# Varying a nanobody against a VRR-NUC domain-containing protein

The starting design was a nanobody (VHH) of 118 residues, modelled against a VRR-NUC domain-containing protein. All structures and outcomes here were computed rather than measured, so every verdict on binding is a prediction.

Target sequence: MREKFIEKKLVSAVKKQGGLCPKFATPGFDGMPDRIILMPKGRIAFAELKAKGKKPRPLQLSRHRLLRNLGFKVYVIDDAMQIGGVLDDI

Starting nanobody: QVQLVESGGGLVQPGGSLRLSCAASGFTFDFYSSTWVRQAPGKGPEWIAVIYPDGDTERTDSTKGRFTISRDNAKNTLYLQMTSLKPEDTALYYCAKMGGSRSGLLYRGPGTQVTVSS

Co-folded model of the target and the binder:
Amino acid sequence: MREKFIEKKLVSAVKKQGGLCPKFATPGFDGMPDRIILMPKGRIAFAELKAKGKKPRPLQLSRHRLLRNLGFKVYVIDDAMQIGGVLDDI
Amino acid sequence: QVQLVESGGGLVQPGGSLRLSCAASGFTFDFYSSTWVRQAPGKGPEWIAVIYPDGDTERTDSTKGRFTISRDNAKNTLYLQMTSLKPEDTALYYCAKMGGSRSGLLYRGPGTQVTVSS
């Protein structure tokens, strides 16, 4: 399962539930998650997308800890079947 | 509450066809990936097929294209169309919905038995 396939399914699922899922671009601040998930009623999370069985790089893990310490939810998604459950959890 | 109930199983001769149904309640069916899984006696569970929220499907190579997943969102029902059935397809078939990544829960039904025999 390729990362681009998972990304396509995430964007589609978020839109279907009335949300937005733009790319999260951070020039000069490497390792941030790939996308921000914006759901109705002000629900927000970050998503790191990986091909099946691949893990975040050490810098990405450091960024995830930083975001979680600030109180944000961060999800690592490596299987398109996870997406419905991730959106429920936000 | 999430509920999944399978039906349509039974005894069928080799070469026959069956359509399994999975009636779902307690969630908006087309917001989630839904899967069919089978478990033969003395074996572990085997993933068969998945349908994604956007309607795309994937299936295992092991059934050689004989099984097709589909859904009817108006009826909140998942289907598995099985053709050219073989004795090795004998198993308990169940549908499943993945839980959230944090919970790791898998919601499944009690299953419907398919027996392929002369």
């Amino acid at each position: 399962m390729r990362e681009k396939f998972i990304e396509k399914k995430l964007v589609s699922a978020v839109k279907k539930q009335g949300g937005l899922c733009p790319k999260f671009a951070t020039p000069g601040f490497d390792g941030m998650p790939d996308r921000i998930i914006l759901m109705p009623k002000g629900r927000i999370a970050f998503a790191e997308l990986k091909a099946k069985g691949k893990k975040p790089r050490p810098l990405q893990l450091s960024r995830h800890r930083l975001l979680r310490n600030l109180g944000f939810k961060v999800y690592v998604i490596d299987d398109a079947m996870q997406i419905g459950g991730v959106l429920d959890d936000i | 509450q999430v509920q999944l109930v399978e039906s349509g199983g039974g005894l069928v001769q080799p070469g026959g066809s069956l359509r399994l149904s999975c009636a779902a309640s307690g969630f908006t069916f087309d917001f989630y990936s839904s899967t069919w899984v089978r478990q033969a006696p003395g074996k572990g569970p085997e993933w068969i097929a998945v349908i994604y929220p956007d309607g795309d499907t994937e299936r295992t190579d092991s059934t050689k294209g004989r099984f097709t997943i589909s859904r009817d969102n108006a009826k909140n029902t998942l289907y598995l169309q099985m053709t050219s059935l073989k004795p090795e397809d004998t198993a308990l078939y169940y549908c499943a919905k993945m839980g959230g990544s944090r919970s790791g829960l898998l919601y499944r039904g009690p299953g419907t038995q398919v027996t392929v025999s002369s």

Numbering runs sequentially along each chain and follows no antibody scheme.

The nanobody sat on a largely helical surface with a basic side and an acidic side. On the basic side, CDR2 residue D54 formed a salt bridge with target K9, D56 paired with target K8 and K9, and Y52 lay against target F5, K9 and A80. In CDR1, D30 paired with target K16, and F31 rested on target K16 and Q17.

On the acidic side, binder Y32 touched target G84 and D88, while R102 in CDR3 paired with target D89. Binder S33, T35, V50 and M98 gathered around target M81.

Each trial applied a change to the best design so far, called the reference, and was judged against it.

## Trial 1: P53H

P53 in CDR2, which only grazed target K16, became histidine. As a result of P53H, predicted affinity increased, and the variant became the reference.

H53 lay against target K9 and A13 and hydrogen-bonded to target S12 and the A13 backbone. Its own backbone bonded to target K16, as did that of binder D30. A polar ring probably suited this stretch of helix better than proline, which cannot donate hydrogen bonds, outweighing a new approach between the positive charges of binder R71 and target K16.

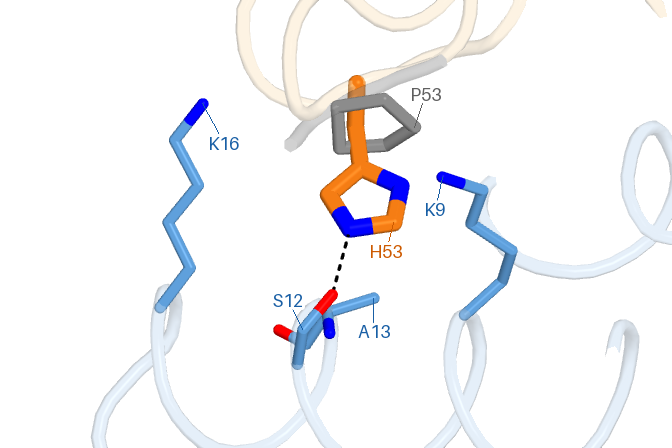
P53H beside target K9, S12, A13 and K16, with the old side chain gray, the new one orange and target residues blue. Here and below, any dashes link polar atoms that lie close in one sampled model; the text counts only contacts that most of the models share.

## Trial 2: H53E

Glutamate replaced binder H53, which touched target K9, S12, A13 and K16. For the H53E variant, predicted binding persisted essentially unchanged, and the reference kept histidine.

E53 gave up target K9 and S12, stayed in contact with A13 and K16, and hydrogen-bonded to the backbone of target G84. In this model, the new bond may have offset the losses.

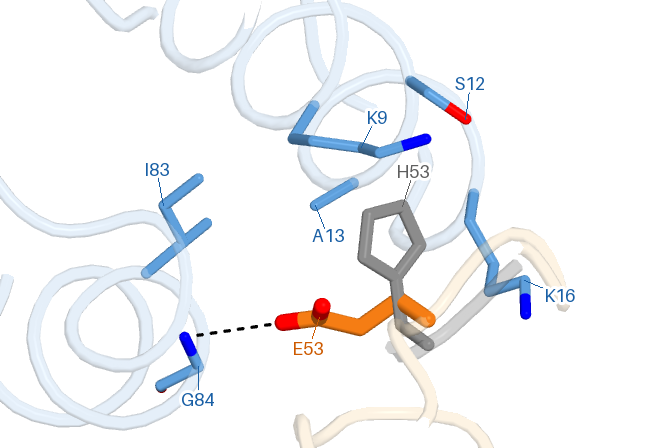
H53E among target K9, S12, A13, K16 and G84.

## Trial 3: Y32R

Y32 in CDR1 rested on target G84 and D88 and hydrogen-bonded to the latter. With arginine installed there, the nanobody was predicted to be an inferior binder.

R32 formed a salt bridge with target D88, as did binder K97, but the ring's packing was gone. Charge pairing apparently could not replace a broad aromatic face lying on the helix.

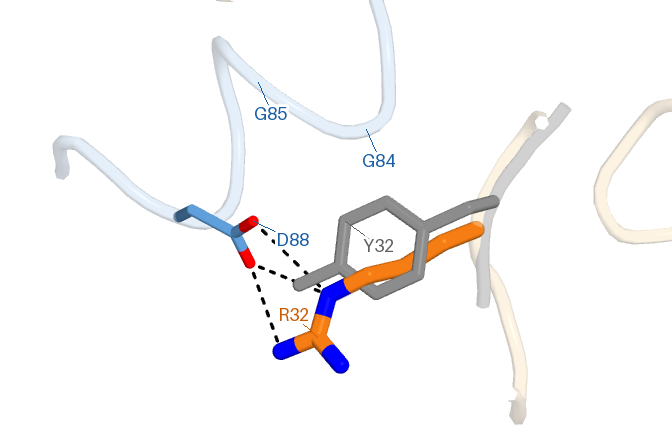
Y32R next to target G84, G85 and D88.

## Trial 4: F31L

Leucine replaced F31, the CDR1 residue leaning on target K16 and Q17. By the model's reckoning, the F31L variant was about as good a binder as the reference, which stayed as it was.

L31 touched the same residues, although binder T35 lost contact with target M81. A smaller hydrophobic side chain seemed adequate in this particular background.

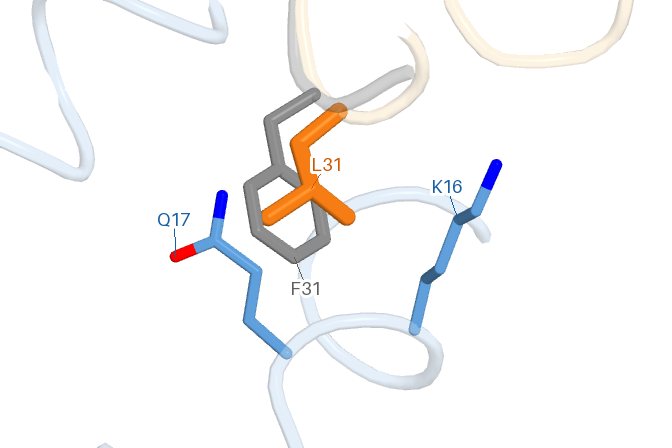
F31L beside target K16 and Q17.

## Trial 5: D30F

D30 in CDR1, which lay against target K16 and hydrogen-bonded to it through the backbone, became phenylalanine. Computed affinity held after D30F, and the change was not kept.

F30 preserved both interactions. A backbone bond needs no particular side chain, which may explain why such different residues fared alike.

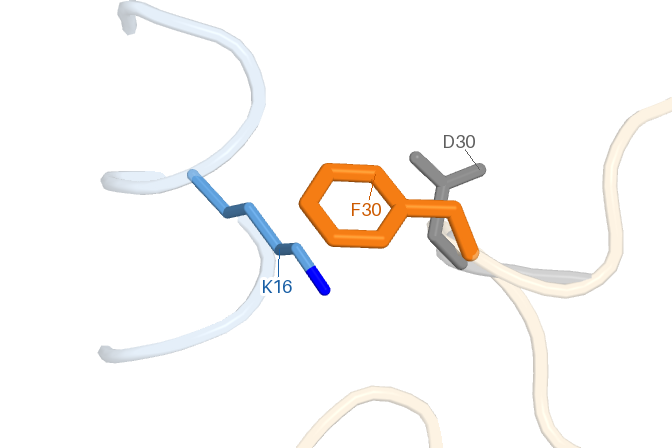
D30F alongside target K16.

## Trial 6: S34M

Methionine replaced S34, a CDR1 residue with no consistent contact with the target. For the S34M variant, modelled binding improved, making P53H+S34M the reference.

M34 did not engage the target either. Elsewhere, binder D56 settled against target K9, binder R71 was no longer close to target K16, and binder S33 left target M81. This position usually points into an antibody domain's core, so methionine may have supported the loops from beneath, though the contacts do not establish that.

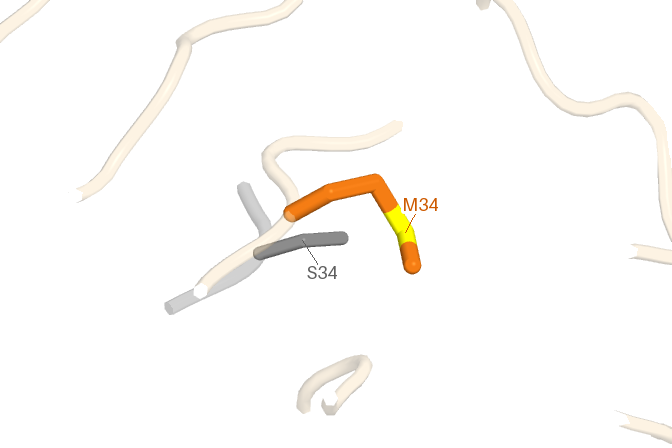
S34M, with no target residue near enough to be drawn.

## Trial 7: L106A

L106 in CDR3, which had no lasting contact with the target, was shortened to alanine. With L106A installed, the nanobody was expected to be an equivalent binder, and leucine stayed.

A106 also remained clear of the target. Binder S33 and Y52 gained contact with target M81, and binder R102 paired with target D89, but these shifts brought no evident benefit.

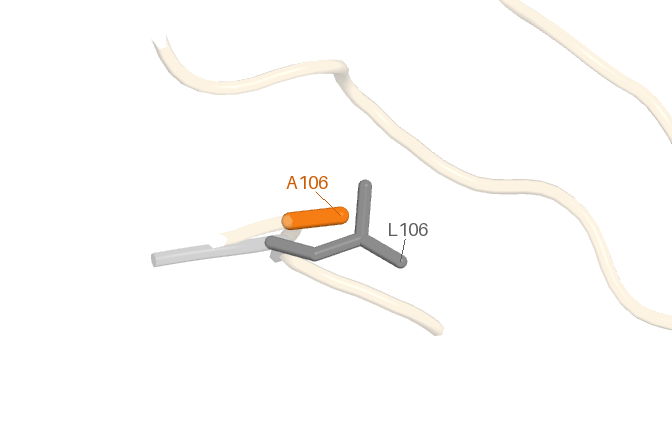
L106A, with no target residue within drawing range.

## Trial 8: D56R

D56 in CDR2 lay against target K9 and formed a salt bridge with it, and arginine reversed its charge. By the model's reckoning, the D56R variant was a far weaker binder than the reference.

The variant could not be placed reliably on the target, so its contacts were unknown. A long, positive side chain facing target K8 and K9 plausibly turned attraction into repulsion.

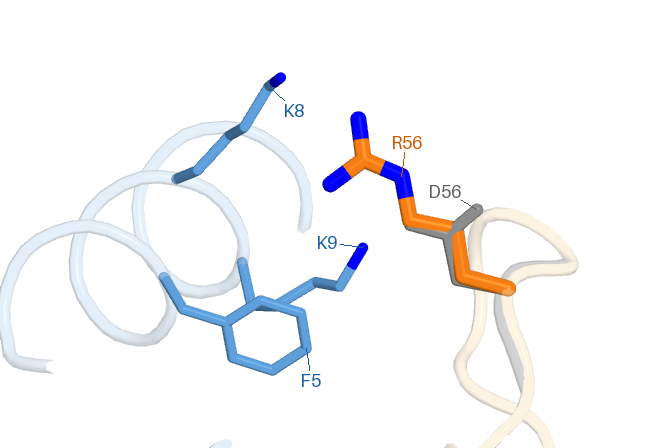
D56R laid onto the earlier design's pose, near target F5, K8 and K9.

## Trial 9: D54N

D54, the other CDR2 aspartate paired with target K9, became asparagine, which is similar in shape but neutral. As a result of D54N, predicted affinity decreased sharply.

The nanobody adopted a different pose, in which N54 merely brushed target K16 and Q17. So large an effect from so modest a change suggests that the negative charge helped anchor CDR2 on target K9.

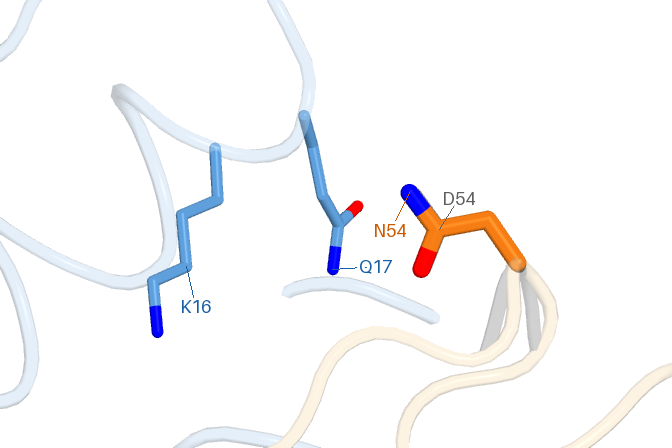
D54N near target K16 and Q17, with the old binder laid onto the new pose.

## Trial 10: H53Y

Tyrosine replaced binder H53, which rested on target K9 and A13 and hydrogen-bonded to S12 and the A13 backbone. For the H53Y variant, computed binding deteriorated greatly.

Y53 still touched target K9, S12 and A13 and bonded to S12, but its bond to the target backbone moved from A13 to K9. These contacts do not explain the large loss. The longer side chain may have fitted poorly so close to the helix.

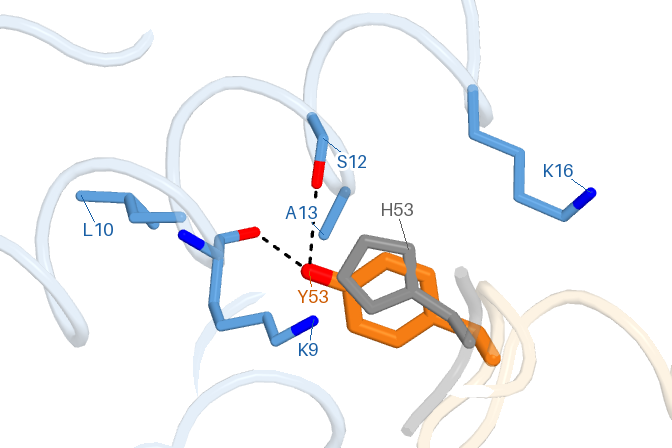
H53Y among target K9, L10, S12, A13 and K16.

## Trial 11: Y32L

Binder Y32, with its ring on target G84 and its hydrogen bond to D88, was changed to leucine. With Y32L installed, the nanobody was modelled as an inferior binder.

L32 kept target G84 but lost D88, and binder D30 lost its packing and salt bridge with target K16. Taken with Y32R, this suggests that tyrosine served by combining packing with a polar bond, whereas each replacement offered only part of that.

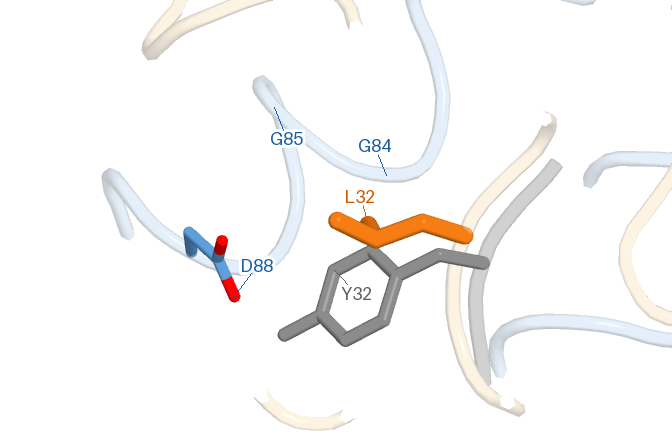
Y32L beside target G84, G85 and D88.

## Trial 12: V50W

V50 in CDR2, which touched target M81, was enlarged to tryptophan. By the model's reckoning, the V50W variant bound more weakly than the reference.

W50 touched the same methionine and reached nothing new. The contacts leave the loss unexplained, although a bulky ring may have crowded a space suited to valine.

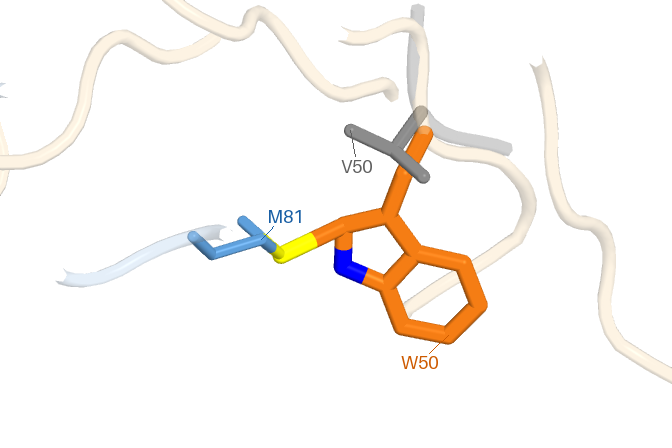
V50W next to target M81.

## Trial 13: H53E

Glutamate again replaced binder H53 at target K9, S12 and A13, now in a reference carrying S34M. As a result of H53E, predicted affinity decreased.

E53 made only a backbone hydrogen bond to target K16. The A13 packing and G84 bond seen in trial 2 were absent, perhaps leaving nothing to compensate for the loss of histidine. A change that is neutral in one background can be costly in another.

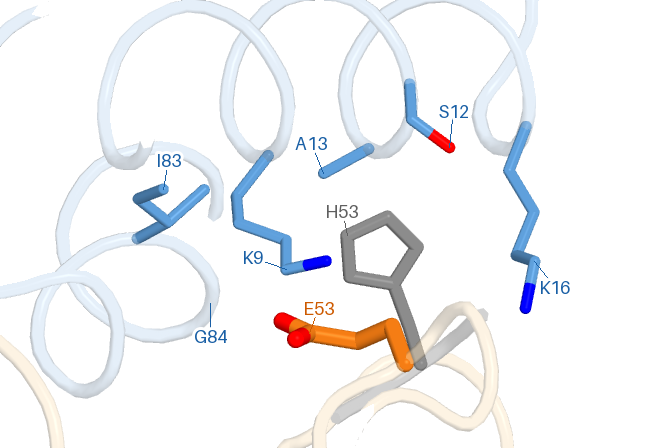
H53E in the S34M background, near target K9, S12, A13, K16 and G84.

## Trial 14: G100Q

G100 in CDR3, in only glancing contact with target G85, became glutamine. For the G100Q variant, modelled binding remained about the same, and glycine was retained.

Q100 reached target D89 and hydrogen-bonded to it. The cost of ordering a flexible side chain and displacing water may have cancelled that gain.

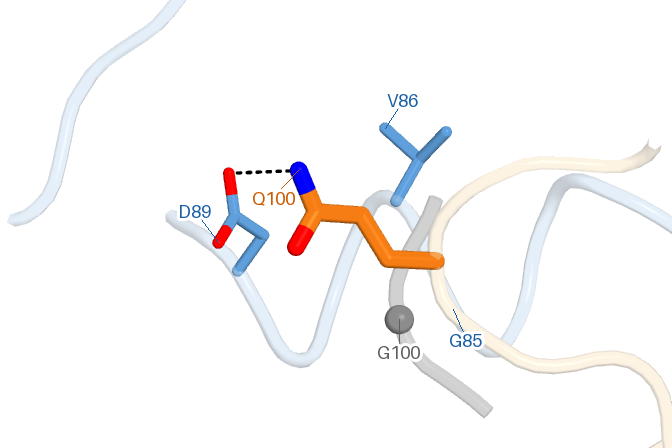
G100Q near target G85, V86 and D89.

## Trial 15: F31A

Binder F31, lying on target K16 and Q17, was trimmed to alanine. With F31A installed, the nanobody was predicted to be a poorer binder.

A31 touched only Q17, and neighbouring binder D30 lost its salt bridge with target K16. The ring probably covered the lysine's hydrocarbon stem in a way that a methyl group could not.

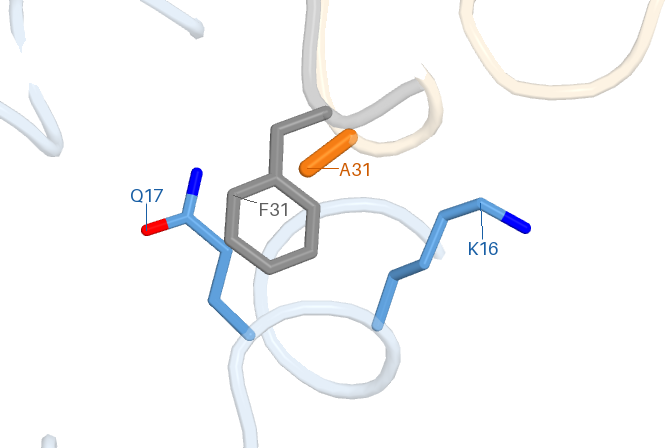
F31A beside target K16 and Q17.

## Trial 16: F31L

Leucine was tried again in place of binder F31 at target K16 and Q17, this time with S34M present. By the model's reckoning, the F31L variant was a weaker binder than the reference.

L31 retained both partners, so the contacts do not show why this differed from trial 4. Possibly M34 set CDR1 in a shape that favored the larger ring.

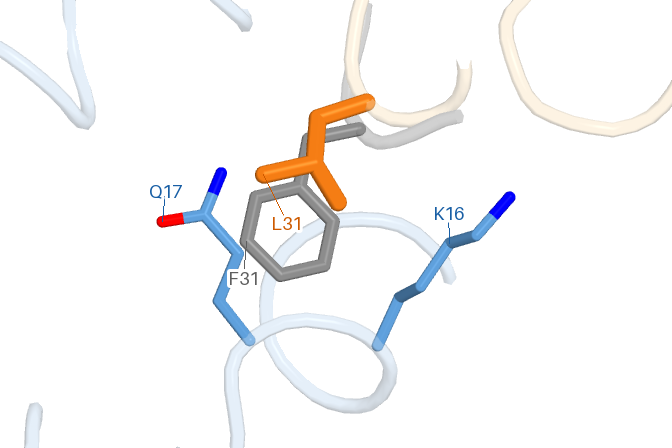
F31L in the S34M background, with target K16 and Q17.

## Trial 17: M98D

M98 in CDR3, which lay against target M81, became aspartate. As a result of M98D, computed affinity increased, and P53H+S34M+M98D became the reference.

D98 left target M81 for G84 and sat near the like charge of target D88, so its contacts do not readily explain the gain. The shorter side chain may have fitted better against the helix, or helped position neighbouring binder K97.

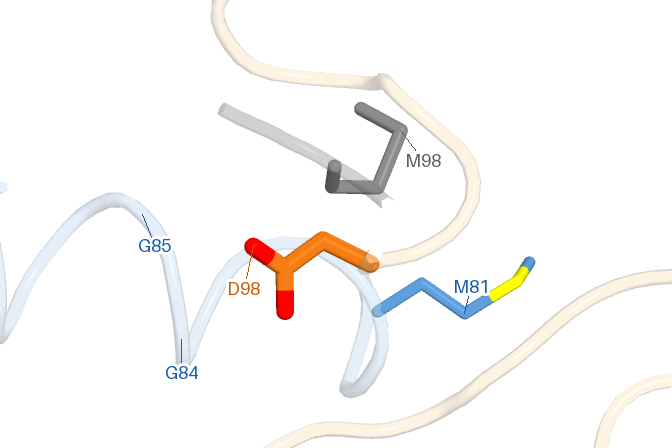
M98D near target M81, G84 and G85.

## Trial 18: K97F

Phenylalanine replaced K97 in CDR3, which formed a salt bridge with target D88 in the reference. For the K97F variant, predicted binding deteriorated.

F97 scarcely reached target M81, and the salt bridge was gone. Binder Y32 shifted its packing from target D88 to G85, and binder D30 lost its packing and salt bridge with target K16. Binder S33 and T35 regained target M81, but this apparently did not make up for the lost charge pairs.

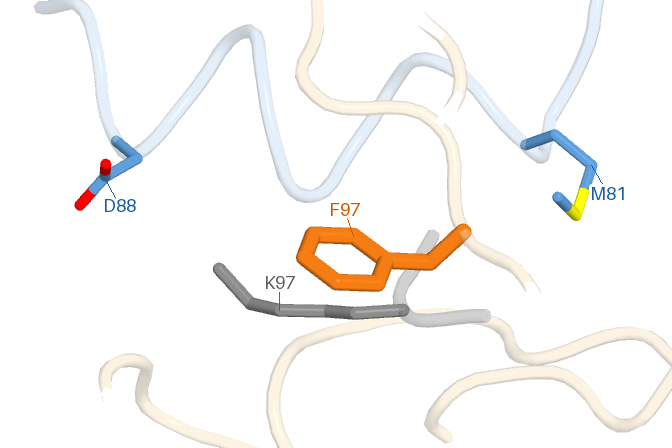
K97F with target M81 and D88.

## The resulting design: P53H+S34M+M98D

The best design overall carried P53H+S34M+M98D. It was predicted to bind far better than the start, and its interface was modelled with confidence.

Final sequence: QVQLVESGGGLVQPGGSLRLSCAASGFTFDFYSMTWVRQAPGKGPEWIAVIYHDGDTERTDSTKGRFTISRDNAKNTLYLQMTSLKPEDTALYYCAKDGGSRSGLLYRGPGTQVTVSS

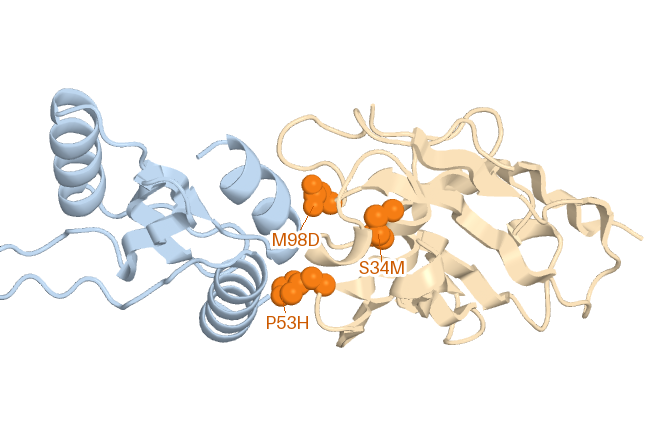
The whole final complex, with the target pale blue, the binder pale orange and the side chains that differ from the start as orange spheres.

## What this target wants from a binder

On the basic side, the predictions favor aspartates at binder positions 54 and 56, both paired with target K9. They favor histidine at 53, where a compact polar ring could hydrogen-bond to target S12 and the A13 backbone. Binder Y52 covered target F5, K9 and A80 but was never varied. Phenylalanine was the most dependable choice at binder position 31, against target K16 and Q17.

On the acidic side, they favor binder Y32 and K97 around target D88, a small hydrophobic residue at binder position 50 against target M81, and aspartate over methionine at binder position 98. Behind the interface, they prefer methionine to serine at 34. Binder positions 30, 100 and 106 each tolerated the one alternative tried.

The predictions argue most strongly against neutralizing binder D54, reversing the charge of D56 or placing tyrosine at 53. They also disfavor tryptophan at 50, giving up the ring at 32 or the lysine at 97 and, once M34 is present, glutamate at 53 or a smaller side chain at 31.